The target is H/ACA ribonucleoprotein complex subunit 2, from Pancrustacea.

Target sequence: MEEKTEKLTYKDKLKFANAISKPMASKSTTKRLMKLIRKASENQSLRIGLKDVQKQIRRGEKGLVIFGADVTPVDIICHMPAICEEKDLPYCYTPSREDIGHAAGLHRTAVMVLIKKHSEYAEFFDEITDEVKRLPIPS

Starting minibinder sequence: DDDDDDDDDDYYRRRRRRRQLIKELLEIARDALIIIIGLKIHLYELLQSKNFSAKKFERAKRIHNSYRKVYIEVLAAIKKLLQ

A model of the two together, with the target as the first chain:
Amino acid sequence: MEEKTEKLTYKDKLKFANAISKPMASKSTTKRLMKLIRKASENQSLRIGLKDVQKQIRRGEKGLVIFGADVTPVDIICHMPAICEEKDLPYCYTPSREDIGHAAGLHRTAVMVLIKKHSEYAEFFDEITDEVKRLPIPS
Amino acid sequence: DDDDDDDDDDYYRRRRRRRQLIKELLEIARDALIIIIGLKIHLYELLQSKNFSAKKFERAKRIHNSYRKVYIEVLAAIKKLLQ
Repeated sequence: MEEKTEKLTYKDKLKFANAISKPMASKSTTKRLMKLIRKASENQSLRIGLKDVQKQIRRGEKGLVIFGADVTPVDIICHMPAICEEKDLPYCYTPSREDIGHAAGLHRTAVMVLIKKHSEYAEFFDEITDEVKRLPIPS
Repeated sequence: DDDDDDDDDDYYRRRRRRRQLIKELLEIARDALIIIIGLKIHLYELLQSKNFSAKKFERAKRIHNSYRKVYIEVLAAIKKLLQ
């Protein structure tokens, strides 16, 4: 009985953790997002980190917002989906903040980035943004 | 006896795992609540908007209700573990 209860509750924990990290990019979308982040970083069109991204969003910056889903404690970014909905910004989670940091050219993790559109990758940006907008929302 | 040693380790391990699981569930509940509050504020602002968008409202409401369900279910799971 106790073993079944612990297994069910642990399985529920994973389900709950996944439910609050939505929408999540697929594996293939994640790879394309990392490439887009790299291109934005190379063109000085990437905002990195909680404080900078929040500041730019409040100032009216537009773009695509990407979160790491493996943030602990997760409370530092959990308010961001509501802000993105308020500001009509496309957003999604990717599994690894290490991958985001690496794509941005950092030697550290990045919990979130704001990708700005730039002429060097505008078509790629638009394609991925449309894909992110089509990700399933929680229901 | 091997059974006695296994029983003590199993008891301690289960108690420690239960405490850790409760802590993790409380963190999920807190995170869900933060999202819920932000979305309730957003829903209120949409209702007060001069340019009300039923599409944006229904989207935000669906997202809000999903997180509220998660919150309720997490609290129920915590309660079960405390029994």

The structures here are computed, and every effect on binding is a prediction drawn from them, not a measurement.

## Round 1: Arg14 and Leu39

What verdict would you give a binder with histidine in place of Arg14 and valine in place of Leu39?

Result: Very unfavourable; predicted binding drops sharply. In the starting design, Arg14 only grazes the target's Glu2 and Glu6, while Leu39 rests against its Ala82 and Glu85. The variant cannot be placed reliably on the target. Shorter valine may lose reach, and histidine gives up most of the positive charge, but neither swap is tested alone. The starting design remains the template, the best so far.

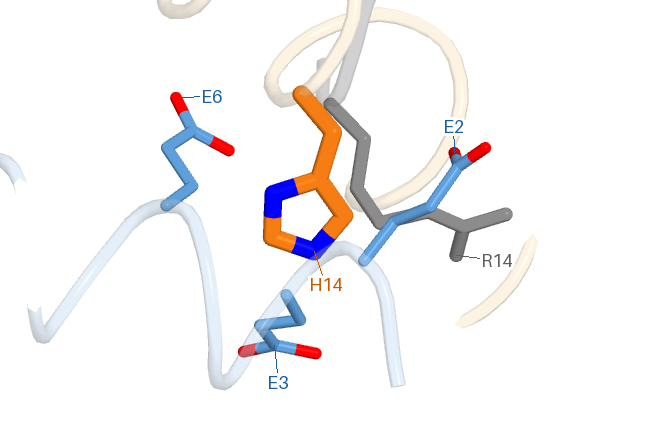
Histidine in place of binder Arg14 near target Glu2, Glu3 and Glu6, with the old side chain gray, the new one orange and target residues blue. In every panel, a dashed line is a polar contact in that particular model; the text goes by what most predictions agree on, which may be fewer bonds.

## Round 2: His42

Before arginine in place of the binder's His42 goes on an order sheet, does it hurt binding?

Result: Yes, predicted binding suffers, and the swap is dropped. His42 lies against the target's Glu85 and Glu86, so a positive charge looks suitable, yet the variant has no dependable bound position. Arginine's length or shape may fit poorly here.

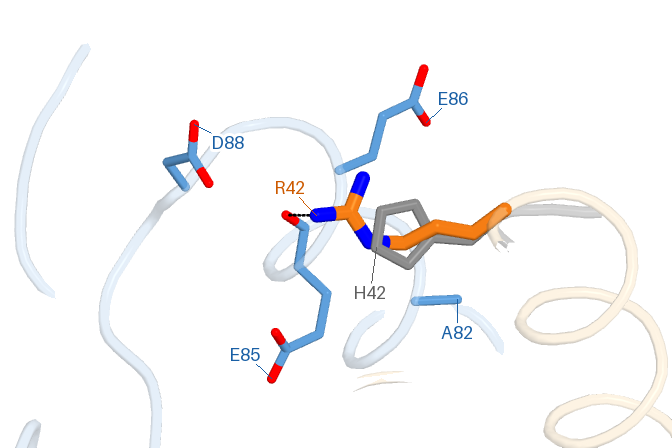
Arginine in place of binder His42, with target Ala82, Glu85, Glu86 and Asp88.

## Round 3: Leu39, Arg59 and Arg62

What's the verdict on a binder with phenylalanine in place of Leu39, methionine in place of Arg59 and lysine in place of Arg62?

Result: Unfavourable, with much weaker predicted binding. In the template, Leu39 touches target Ala82 and Glu85, both arginines touch target Ile137, and Arg59 forms a salt bridge with Glu85. Methionine cannot keep that charge pair, and phenylalanine may crowd its neighbours. With three swaps and no trustworthy model of the complex, the cause stays open. None is kept.

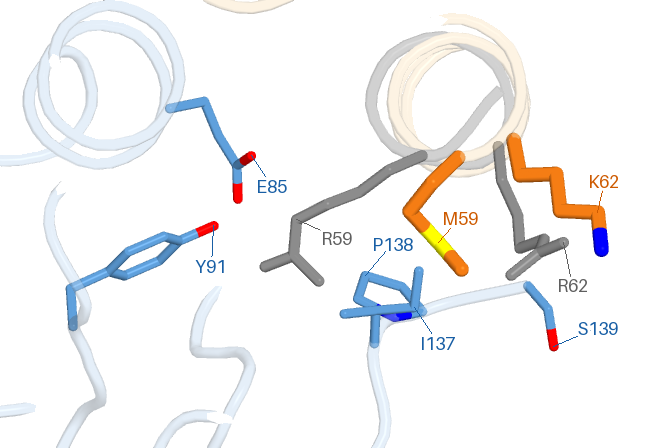
Methionine in place of binder Arg59 and lysine in place of Arg62, overlaid on the template's pose near target Glu85, Tyr91 and Ile137.

## Round 4: Arg62

How would you judge leucine in place of the binder's Arg62?

Result: Neutral; predicted binding is about flat, and Arg62 stays. Arginine leans on target Ile137, whereas leucine just brushes target Pro138. Binder Ser66 gains a hydrogen bond to that proline's backbone. Either the arginine's contact matters little or the new bond offsets its loss.

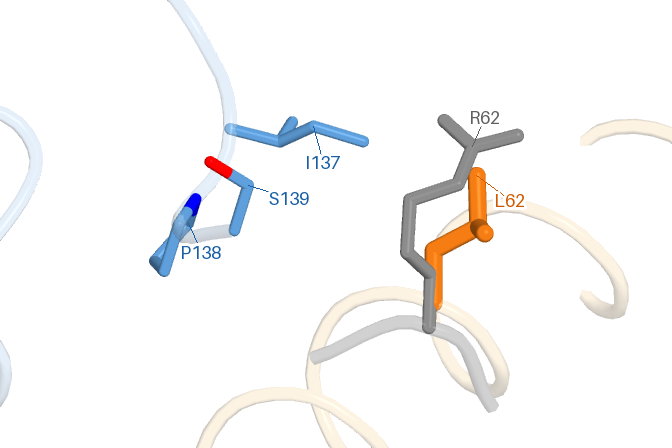
Leucine in place of binder Arg62, with target Ile137, Pro138 and Ser139.

## Round 5: Ile63

Does methionine in place of the binder's Ile63 hurt binding to the target?

Result: No, it is predicted to help, and Met63 enters the template. From the binder's second helix, both side chains contact target Glu85 and Ile137. The gains appear elsewhere: binder Asp31 meets target Ile20, and binder Tyr67 meets target Pro138. Flexible, unbranched methionine may let the helices settle more snugly.

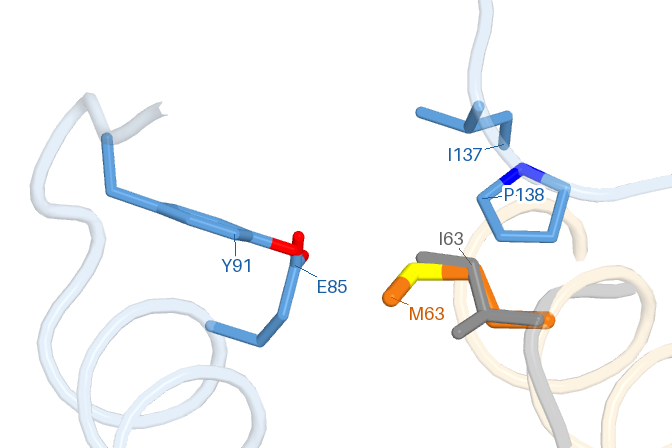
Methionine in place of binder Ile63, with target Glu85, Tyr91, Ile137 and Pro138.

## Round 6: Leu39 and Ser66

What's the binding verdict on isoleucine in place of the binder's Leu39 and alanine in place of its Ser66?

Result: Favourable, with stronger predicted binding; both swaps carry forward. Ile39 touches target Ala82 more lightly than leucine does, and Ala66 keeps serine's contacts with target Pro138 and Ser139. Binder Arg30 picks up target Ile76, while binder Ile28 loses target Ile20. Alanine favours helices and suits a nonpolar proline ring, which may help, though the credit cannot be divided.

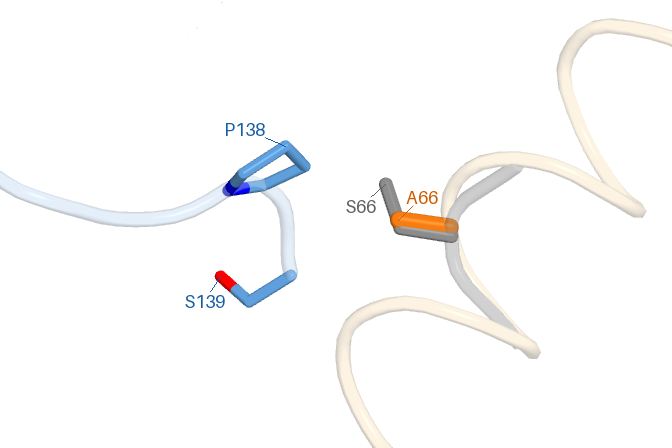
Alanine in place of binder Ser66, with target Pro138 and Ser139.

## Round 7: Arg17 and Tyr67

What verdict would you give a binder with lysine in place of Arg17 and phenylalanine in place of Tyr67?

Result: Neutral; computed binding holds roughly level, and the template stands. Lys17 loses arginine's salt bridge to target Glu6, while Phe67 keeps the ring against target Ile20 and Pro138. Unless the effects cancel, neither that bridge nor the tyrosine hydroxyl seems to contribute much.

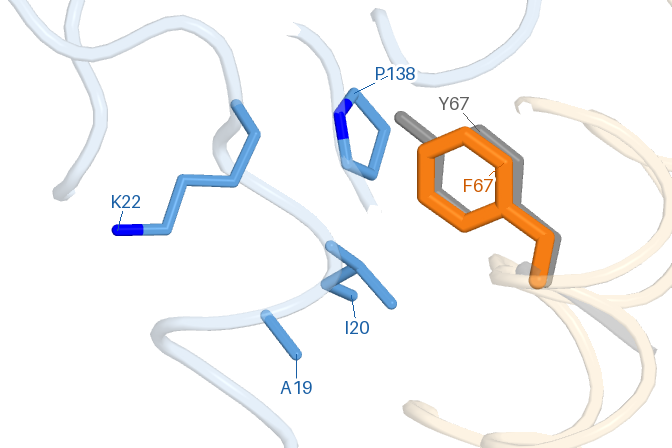
Phenylalanine in place of binder Tyr67, with target Ala19, Ile20, Lys22 and Pro138.

## Round 8: Ile35

Would ordering the binder with leucine in place of Ile35 cost any binding?

Result: No, modelled binding improves, and Leu35 joins the template. At this first-helix position, isoleucine contacts target Cys78, while leucine also reaches target Ile20 and Pro81. Branching farther from the backbone probably fills this hydrophobic patch better. Binder Ile28, Ile39 and Val70 gain contact with target Lys13, Ala82 and Ile20 respectively, although binder Asp31 leaves Ile20.

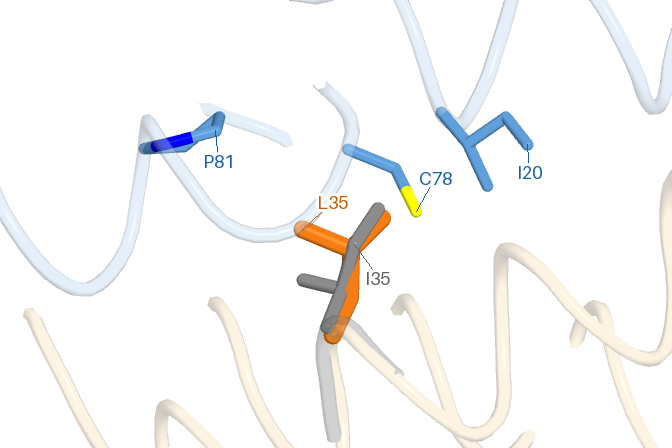
Leucine in place of binder Ile35, with target Ile20, Cys78 and Pro81.

## Round 9: Asp4

What's the binding verdict on glutamate in place of the binder's Asp4?

Result: Indifferent, with no real change predicted, so Asp4 stays. Neither acid makes lasting contact with the target from this loop near the binder's N terminus. Binder Ile28 slips off target Lys13 at no evident cost.

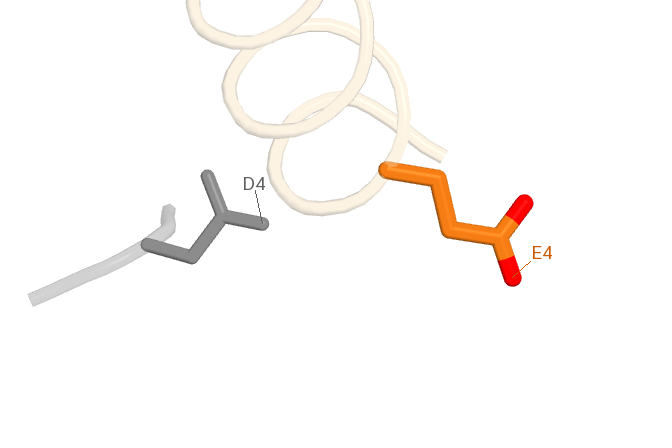
Glutamate in place of binder Asp4, with the old binder overlaid on the new pose and no target residue close enough to draw.

## Round 10: Gly38, Ile39 and Arg59

How would you rate a binder with histidine in place of Gly38, leucine in place of Ile39 and lysine in place of Arg59?

Result: Very unfavourable; predicted binding falls steeply, and the template is unchanged. His38 presses against target His79 and Ala82, where glycine only skims Ala82. Leu39 keeps its contact with that alanine, and Lys59 keeps both target Ile137 and the salt bridge to target Glu85. Binder Ile28 and Val70 lose target Lys13 and Ile20 respectively. These contacts hardly explain so large a fall. Histidine may wedge the surfaces apart, or lysine may replace arginine poorly.

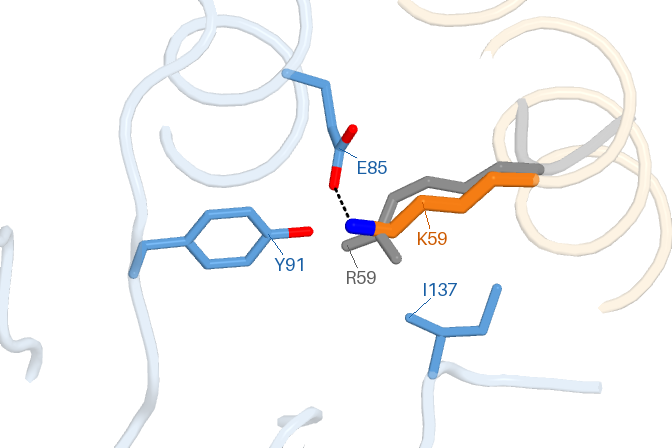
Lysine in place of binder Arg59, with target Glu85, Tyr91 and Ile137.

## Round 11: Arg59

Before glutamate in place of the binder's Arg59 is ordered, does it hurt binding?

Result: Yes, predicted binding suffers badly, so Arg59 stays. Arginine lies against target Ile137 and pairs with target Glu85, whereas the variant finds no convincing bound arrangement. Reversing the charge probably turns attraction to Glu85 into repulsion.

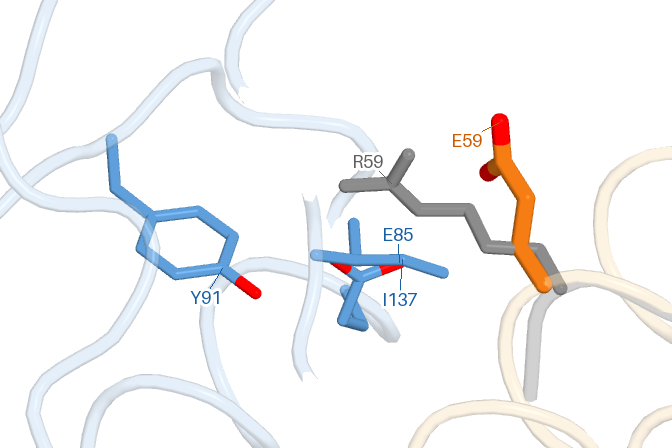
Glutamate in place of binder Arg59, overlaid on the template's pose near target Glu85, Tyr91 and Ile137.

## Round 12: Glu27, Met63 and Glu73

What's the verdict on a binder with threonine in place of Glu27, arginine in place of Met63 and tryptophan in place of Glu73?

Result: Unfavourable, with far weaker computed binding; all three are discarded. In the template, Glu27 touches target Pro73, Met63 touches target Glu85 and Ile137, and Glu73 touches target Phe16. The variant's placement is too uncertain to read contacts from. Burying a charge at position 63 or adding bulk at 73 could be responsible, but no swap is isolated.

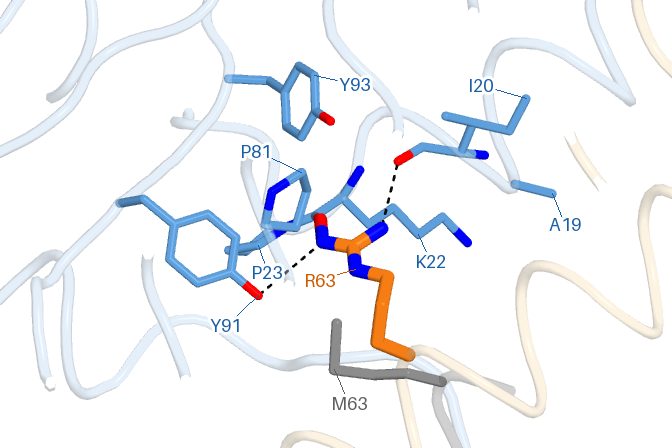
Arginine in place of binder Met63, with target residues including Ile20, Lys22, Pro81 and Tyr91.

## Round 13: Glu45

What verdict would you give lysine in place of the binder's Glu45?

Result: Neutral; predicted binding hardly moves, and the template keeps Glu45. Glutamate sits near the like-charged target Glu86, and lysine forms a salt bridge with it, while binder Ile28 loses target Lys13. The better charge match brings no clear gain, perhaps because water competes for both partners.

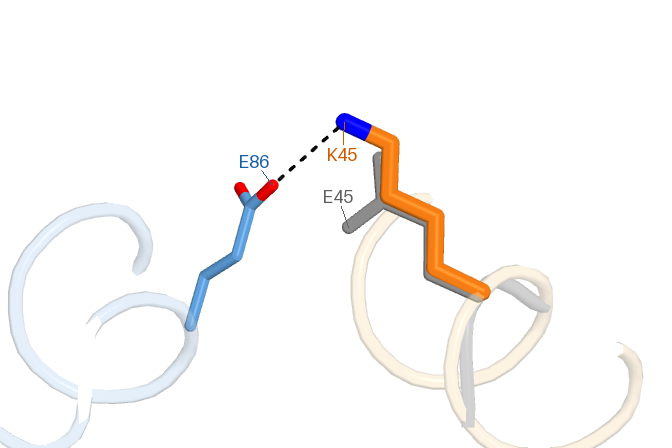
Lysine in place of binder Glu45, with target Glu86.

## Round 14: Leu25

Does tyrosine in place of the binder's Leu25 harm binding?

Result: Yes, modelled binding weakens, and Leu25 stays. Leucine nestles against target Lys13 and Phe16. Tyrosine contacts target Thr9 and Lys13 and hydrogen-bonds to their backbone, but gives up Phe16. Binder Leu21 also loses target Tyr10 and Lys13, and binder Arg18 loses its salt bridge to target Glu6. The larger ring seems to disturb more packing than its hydrogen bonds repay.

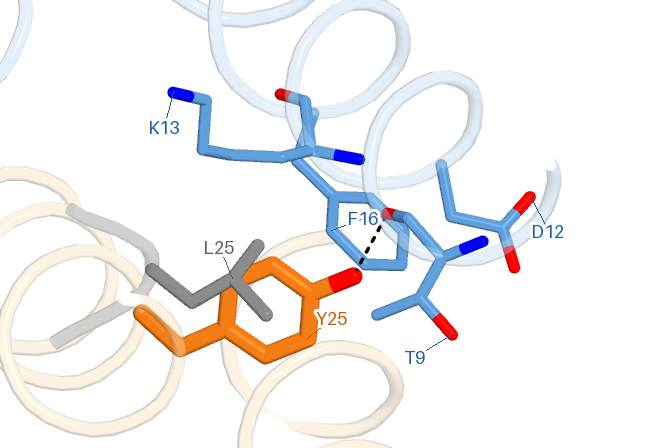
Tyrosine in place of binder Leu25, with target Thr9, Asp12, Lys13 and Phe16.

## Round 15: Asp3

What's the binding verdict on tyrosine in place of the binder's Asp3?

Result: Indifferent, with predicted binding much the same, so the swap is left out. Neither residue holds a contact with the target from this loop, which probably explains why such different chemistry matters so little.

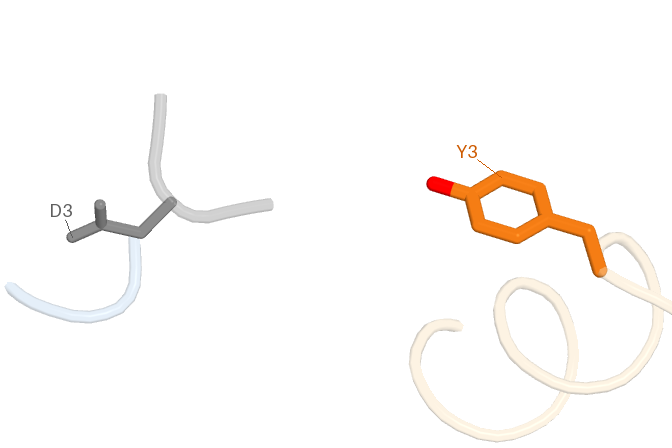
Tyrosine in place of binder Asp3, with the old binder overlaid on the new pose and no target residue within drawing range.

## Round 16: Asp31, His42 and Glu45

How would you judge a binder with alanine in place of Asp31, leucine in place of His42 and lysine in place of Glu45?

Result: Favourable; predicted binding goes up, and all three swaps are kept. Asp31 rests on target Cys78, whereas alanine lightly touches target Ile20, Val74 and Cys78. Leu42 keeps histidine's contact with target Glu86 but not Glu85, and Lys45 replaces a like-charge pairing with a salt bridge to Glu86. Binder Ile34 gains target Asp75, while binder Arg18 loses its bridge to target Glu6 and binder Val70 loses target Ile20.

Lys45 alone is neutral in round 13, so the gain probably needs at least one of the other swaps. Removing a charge beside a hydrophobic patch is one plausible reason.

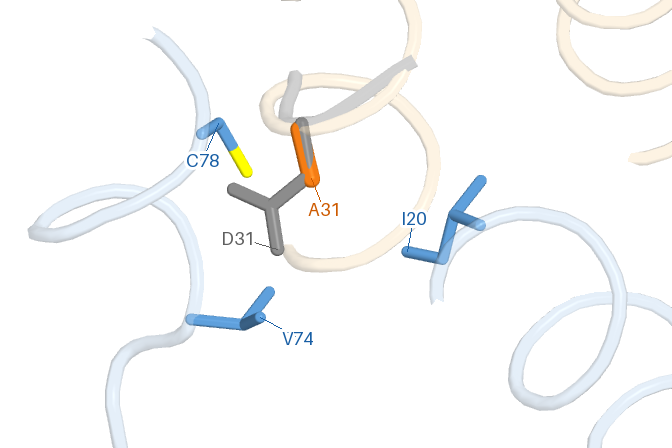
Alanine in place of binder Asp31, with target Ile20, Val74 and Cys78.

## What does this target want from a binder?

The best design overall comes from round 16 and is predicted to bind far better than the start. It carries Ala31, Leu35, Ile39, Leu42, Lys45, Met63 and Ala66.

Final sequence: DDDDDDDDDDYYRRRRRRRQLIKELLEIARAALILIIGIKILLYKLLQSKNFSAKKFERAKRMHNAYRKVYIEVLAAIKKLLQ

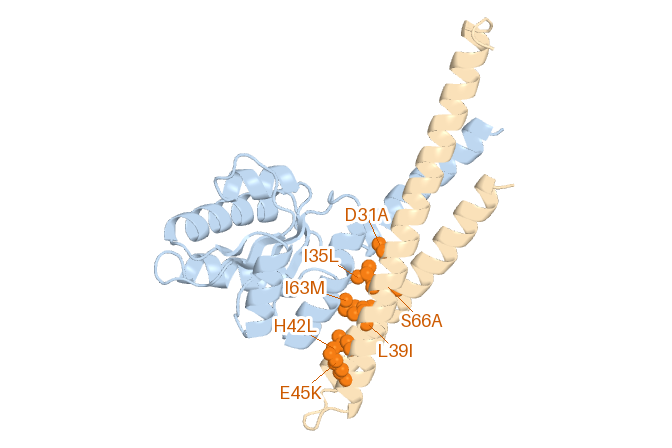
The whole final complex, with the target pale blue, the binder pale orange and side chains that differ from the start as orange spheres.

The predictions favour well-fitted nonpolar side chains on both binder helices. The clearest cases, each tested alone, are Leu35 against target Ile20, Cys78 and Pro81, and Met63 against target Glu85 and Ile137. Binder Leu25, Ile28, Val70 and Val74 cover target Phe16, while small Ala66 and the ring of Tyr67 meet target Pro138.

Among charges, they most clearly favour keeping binder Arg59 opposite target Glu85, since every variant replacing it fares far worse. Binder Glu24, Arg30, Lys45, Lys56 and Glu73 pair with target Lys13, Asp75, Glu86, Asp88 and Lys15 respectively, though an added salt bridge does not guarantee a gain. Ala31, Ile39, Leu42 and Ala66 have support only in combination.

In the binder, the predictions argue against glutamate at 59, tyrosine at 25 and arginine at 42, and less certainly against bulk at 38 or a charge at 63. The swaps at loop positions 3 and 4 make little difference.